A protein surface made of helices poses an awkward chemical problem: a binder has to cover oily side chains that sit right beside charged and polar ones, which are costly to strip of water. The site here, on the flagellar protein FliS from Tissierella, offers that mixture to a three-helix minibinder of 63 residues.

The target sequence: MECITLEKKVMSTNDWGLIALLHEGLMERFEESLQAIEEKNNDKLSILINNSRDILTELLVTFREKDELSTNLRSLYLYTNKLITEAQIKKDPTFFRKAIDVINPIYIGFKGLELKEEPNIVSGLTYGKGNLEEHNIKSGKIFQG

The starting binder: NKREKLLRLVEKFFQEIAEGKDSGDLPEYADELVEAFAEILGDDDEEDAKAFISALISLAKLQ

In silico complex, binder last:
């Protein structure tokens, strides 16, 4: 059931939006991990950290090329991995807050890129596909100011 | 607080680029962003700060 909702989100965005979803999921895991530390729930924390590392690995693979952006992003994802390890070792939630502070600006950047491109799959969902095309045609008359 | 300052600078940085990509104002925010980032982390690791600002600049240029 959870996978069906995520699948709908994936089908409704572009490559930039897919990357943004990974960052969103990562930050959600960090928030839950912070709460797990405060609850002293080490089993939950371990699961959340493993999920977080899986997402970070996906991002590292996604940005495996040697261009400048990918190289800088990998450095930040590796730094993020260190932060969550410190959080677990020290049981200190401030490291998860720092990790969010690193990831959130990157997320904002990718979210901005998502908004500038069309979805990879243009389906019958309520994207306004027909409305966008009709809107552009009608606006060609240029409403008087 | 420090976290709100960083977020505000990041949002302003991307907004400025969206409004005027050819302005050349990006360098004026770079030092402020680096300083805000370092203040949050409590670490003066220059390499992480450079990676942070370089990544944000690259993302902004794609927009």

All structures and binding effects below are computed estimates, untested by experiment. Each variant puts mutations into the binder and is compared with the reference, the best design so far.

What's the likely effect of V10K with L41V? Likely a large loss in binding. In the reference, V10 on helix 1 rests on the target's P105, while L41 on helix 2 lies against target Y79, K98 and V102 and hydrogen-bonds to K98 through its backbone. The variant has no reliable pose, but a charge beside proline and a shorter side chain at 41 are both plausible costs.

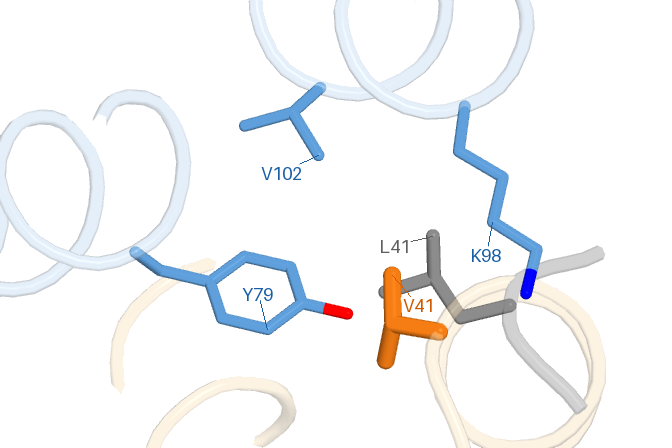
L41V near target Y79, K98 and V102, with the old side chain gray, the new one orange and target residues blue. The close-ups each come from a single predicted structure, whose polar contacts are dashed; some don't hold up in repeat predictions, and the text doesn't count them.

Should F37M with L59M bind worse than the reference? Yes, it is predicted to be worse. On helix 2, F37 leans on target V102, which methionine only grazes. On helix 3, M59 keeps leucine's contacts with target L69, I106 and F110 and adds G109 and L113, but the binder's Q63 loses its hydrogen bond to the G109 backbone and its contact with G112. Reaching further at one position need not improve the whole.

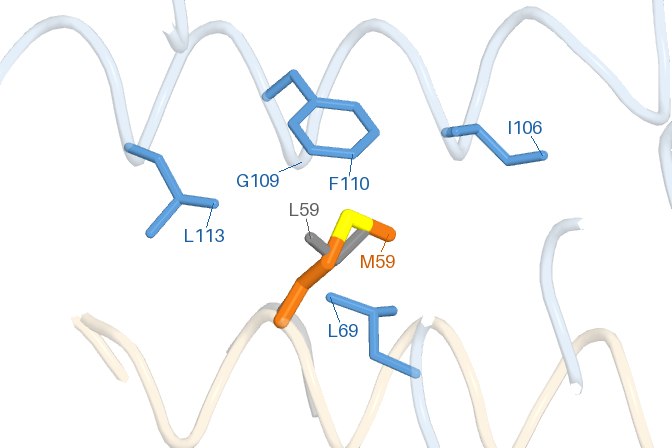
L59M among target L69, I106, G109, F110 and L113.

Is the variant with L41K and S54D a stronger binder? No, it should bind about as well. K41 still touches target Y79, though it gives up V102 and K98, hydrogen bond included. S54 on helix 3 hardly reaches target N72, and aspartate there puts a negative charge near target E68. Both changes look unfavorable, so the contacts don't explain the tolerance.

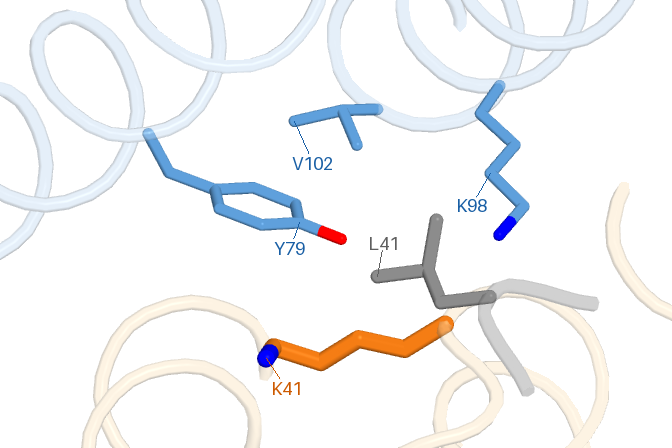
L41K beside target Y79, K98 and V102.

Does F14Q with A51L hurt binding? Yes, badly, by prediction, and no dependable pose emerges. In the reference, F14 on helix 1 covers target I108 and G109, while A51 on helix 3 fits against target N72 and L76. Glycine leaves a flat patch that a ring may cover better than polar glutamine, and leucine may be too big for alanine's space.

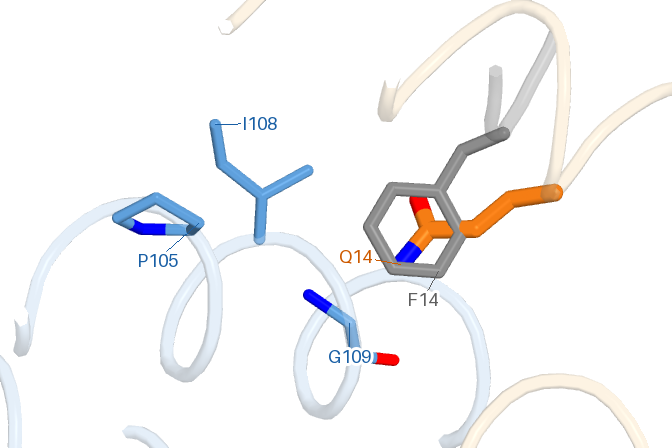
F14Q near target P105, I108 and G109.

Would L41I with L59F compromise the hold on the target? Very likely, and severely. Both mutations keep the oily character but change the shape, and the model cannot place the binder with confidence. Isoleucine branches closer to the backbone at 41, and a rigid ring at 59 may not fit where leucine meets target L69, I106 and F110.

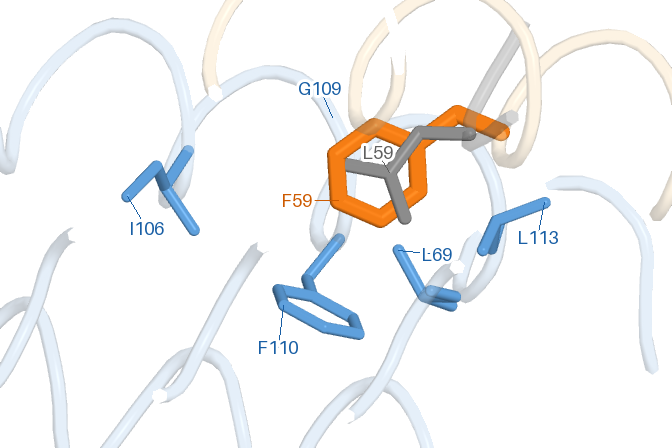
L59F among target L69, I106, G109, F110 and L113.

What should we expect from L59Q with Q63R? Much weaker predicted binding, with an uncertain pose. Glutamine at 59 brings an amide to a hydrophobic patch that probably offers it little hydrogen bonding. Arginine replaces the terminal Q63, which bonds to the target's G109 backbone and touches G112 and L113. Either could be responsible.

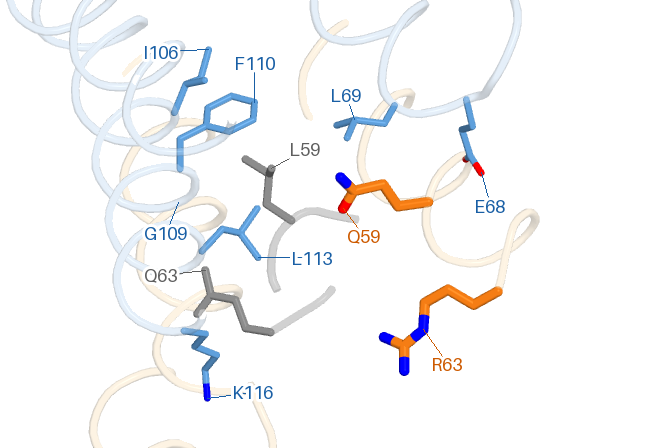
L59Q and Q63R, with the variant laid onto the earlier design's pose, near target E68, L69, F110, L113 and K116.

Should we expect L41I with F52Y to bind less well? Yes, less well than the reference in the model. I41 keeps the backbone hydrogen bond to target K98 but loses leucine's packing against Y79, K98 and V102. On helix 3, Y52 retains phenylalanine's contact with target P105 and adds L76. The lost packing is a plausible cause, though tyrosine's hydroxyl may carry its own cost.

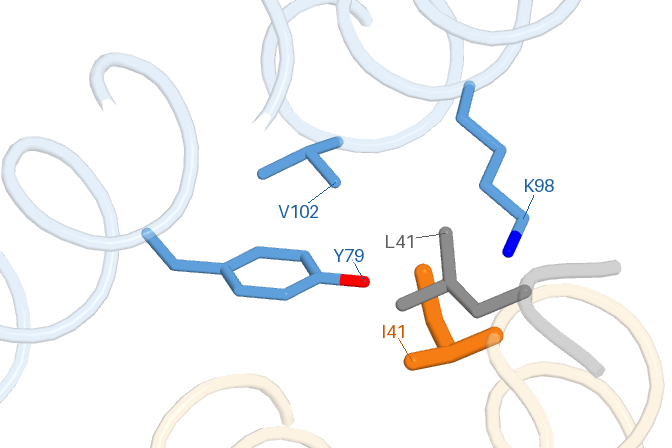
L41I beside target Y79, K98 and V102.

Does R3E with L62W make a stronger binder? No, a weaker one is predicted, and its pose is unresolved. R3 on helix 1 forms a salt bridge with target D101, so glutamate would turn attraction into repulsion. L62, at the end of helix 3, sits against target W16 and L113, where tryptophan may be too bulky.

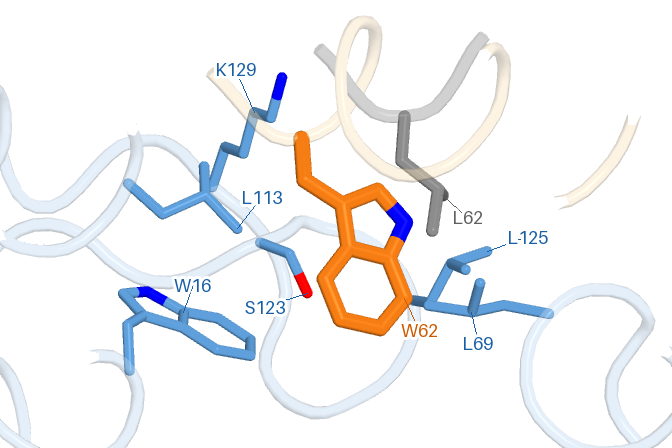
L62W with target residues including W16, L69 and L113.

Do L41Y and L62I hurt binding? Yes, the computed loss is large. With no trustworthy pose, we can only reason from the old contacts. Tyrosine brings a broad ring to leucine's place by target Y79 and V102, and isoleucine shifts the branch that meets target W16 and L113. Either shape could be a poor match.

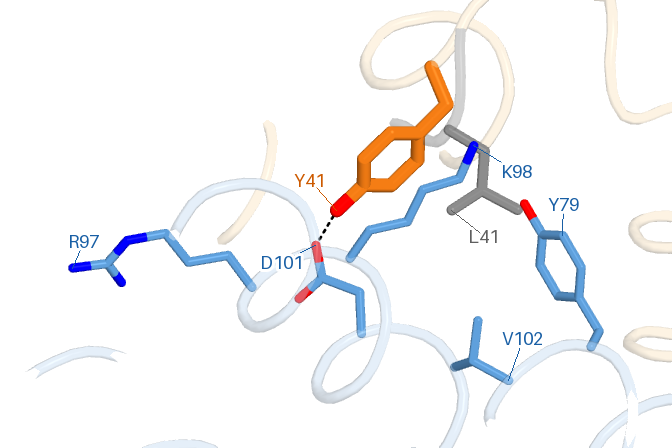
L41Y near target Y79, R97, K98, D101 and V102.

Would L41V with L56S loosen the binder's grip? Probably a great deal, and the binder finds no convincing placement. L56 on helix 3 joins V10 and F52 around target P105, and small, polar serine would likely leave a gap there. Valine at 41 has now appeared in two heavy predicted losses, though never alone.

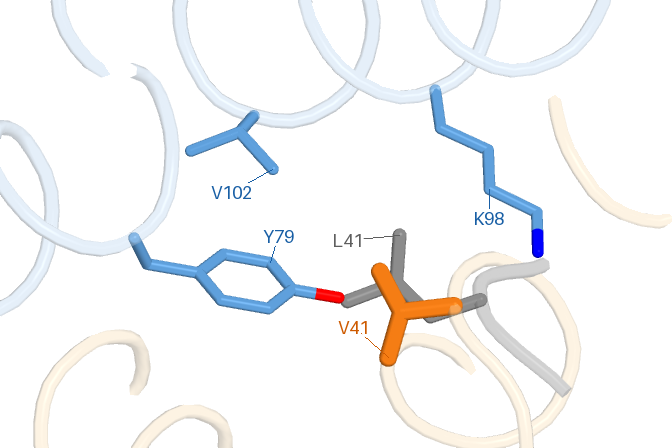
L41V beside target Y79, K98 and V102.

What's the likely effect of L56Y with L62F? Likely a steep drop in binding, without a credible pose. Rings replace the leucines that touch target P105 (from 56) and W16 and L113 (from 62), and may crowd those surfaces. Neither a smaller nor a larger residue at 56 has fared well, which hints that fit matters there.

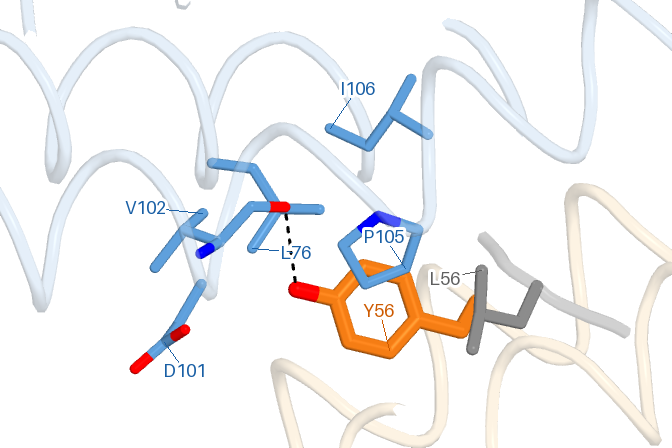
L56Y near target L76, D101, V102, P105 and I106.

Should F14M with A51I bind worse than the reference? Yes, worse is the prediction, and the pose is again doubtful. Methionine is oily but lacks the flat face that F14 presents to target I108 and G109. Isoleucine, like leucine earlier, adds bulk against target N72 and L76. Since 14 and 51 changed together both times, their effects can't be separated.

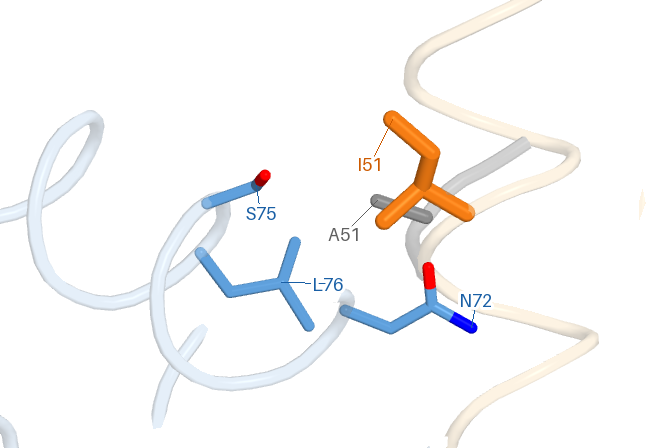
A51I beside target N72, S75 and L76.

Is the variant with L6A and L59Y a stronger binder? No, it is predicted to be far weaker, with no settled pose. L6 on helix 1 only brushes target D101, so alanine removes little direct contact, although it could affect the binder's own packing. Tyrosine at 59 echoes the phenylalanine variant, suggesting that rings fit poorly by target L69 and F110.

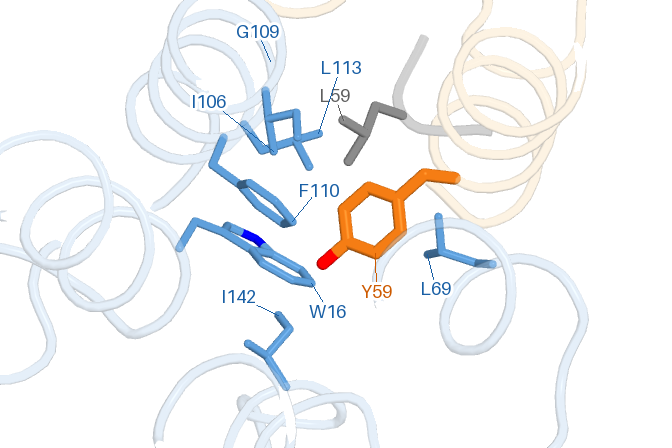
L59Y with target residues including L69, I106, F110 and L113.

Does L6Y with I40V hurt binding? No, it is predicted to help greatly, and this variant becomes the reference. Where leucine scarcely reached target D101, Y6 packs against D101 and P105 and hydrogen-bonds to the D101 backbone. Tyrosine can cover a nonpolar surface and satisfy a polar group at once, which plausibly suits this spot.

On helix 2, V40 keeps isoleucine's contact with target D101. Elsewhere, the binder's loop residue D43 now touches and hydrogen-bonds to target Y79, while F37 loses target V102. Y6 is the tempting explanation, but neither mutation is tried alone.

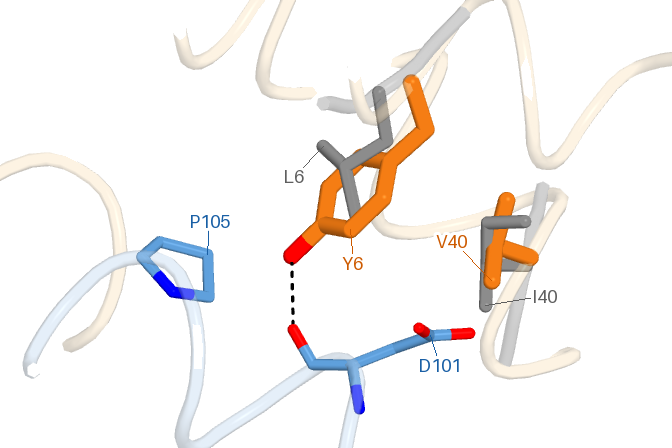
L6Y and I40V beside target D101 and P105.

Would L41F with L56I compromise the new reference's hold? Yes, a severe loss is expected. F41 still meets target Y79, K98 and V102, but the backbone hydrogen bond to K98 goes. I56 keeps target P105 and adds I106. Binder F37 and F52 gain contacts with target Y79 and L76 respectively, yet V40 leaves D101 and D43 leaves Y79. The ring may displace the end of helix 2, trading away hydrogen bonds.

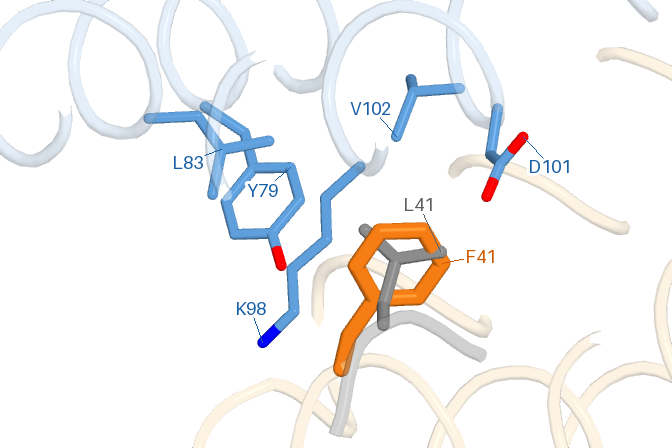
L41F among target Y79, L83, K98, D101 and V102.

What's the likely effect of F14V with D43S? Likely a large loss. Valine, apparently too short to cover target I108 and G109, makes no lasting contact. S43 touches target Y79 without aspartate's hydrogen bond. The binder's L41 switches its backbone bond from target K98 to Y79, V40 loses D101, and F52 picks up L76. Every variant replacing F14 has fared worse, whatever the accompanying mutation.

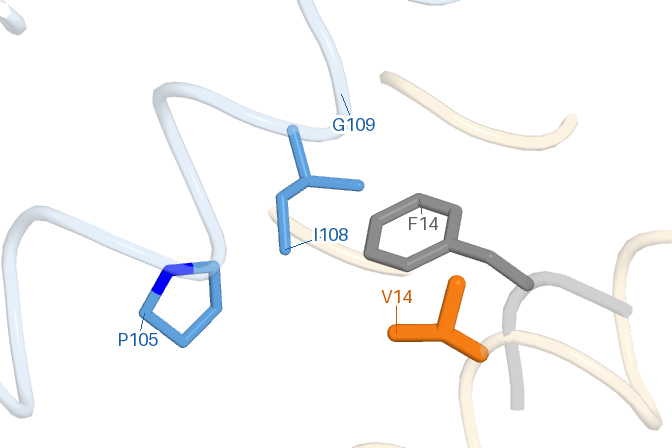
F14V near target P105, I108 and G109.

Should D48S with L62Q bind worse than the reference? No, about the same is predicted, and the reference stays. On helix 3, S48 touches target Y79 as aspartate did. Q62 trades leucine's packing on target L113 for a backbone hydrogen bond with K116. Binder F37 regains target V102, while D43 stops packing on Y79. Position 62 may be exposed enough to accept a flexible polar residue more readily than a differently shaped hydrophobic one.

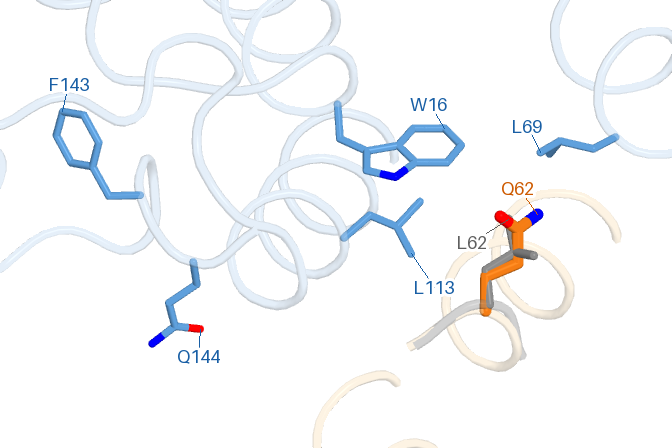
L62Q with target residues including W16, L69 and L113.

Is the variant with D48I and L59I a stronger binder? Yes, it is predicted to be stronger, and it becomes the reference. I48 keeps target Y79 and adds L76, giving both a nonpolar neighbor in place of a charge. I59 holds the contacts with target L69, G109 and F110 that leucine makes in the reference, and swaps I106 for L113.

Binder F37 and L62 regain target V102 and W16, while V40 loses D101, D43 stops packing on Y79, and Q63 loses its bond to G109. Better hydrophobic coverage may outweigh these losses, though the credit belongs to the pair.

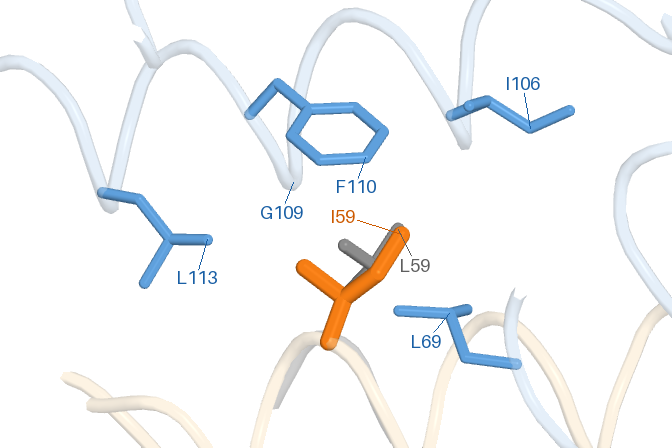
L59I among target L69, I106, G109, F110 and L113.

That design, carrying L6Y, I40V, D48I and L59I, is the best overall. It has a confidently modeled interface and is predicted to bind far better than the start.

Its sequence: NKREKYLRLVEKFFQEIAEGKDSGDLPEYADELVEAFAEVLGDDDEEIAKAFISALISIAKLQ

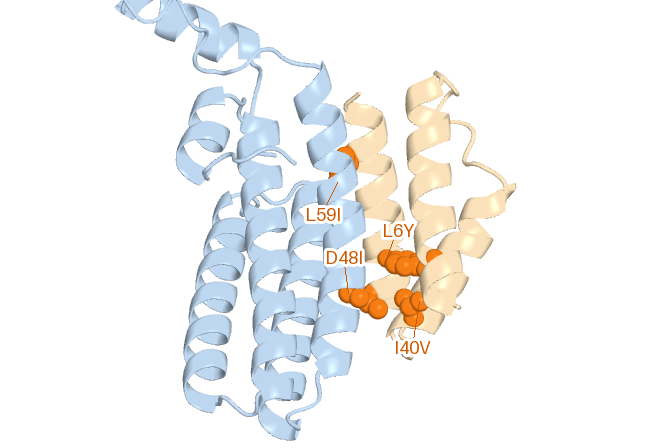
The whole final complex, with the target pale blue, the binder pale orange and side chains that differ from the start as orange spheres.

So what does this target want? With the caveat that every mutation came with a partner, the predictions favor a closely fitted hydrophobic face. Binder V10, F52 and L56 surround target P105, F14 lays a ring over I108 and G109, and F37 meets V102. Along helix 3, they favor isoleucine at 48 against target L76 and Y79, a small residue at 51, and a branched aliphatic side chain at 59 against L69 and F110. Leucine at 41 and 62 completes the face, though lysine and glutamine, respectively, appear tolerable.

Polar contacts in the favored design include R3's salt bridge with target D101, Y6's hydrogen bond to the D101 backbone, and D43's to target Y79. The predictions argue against rings at 41, 56, 59 and 62, valine or isoleucine at 41, bulk at 51, a negative charge at 3, polar residues at 10, 56 and 59, and giving up the ring at 14.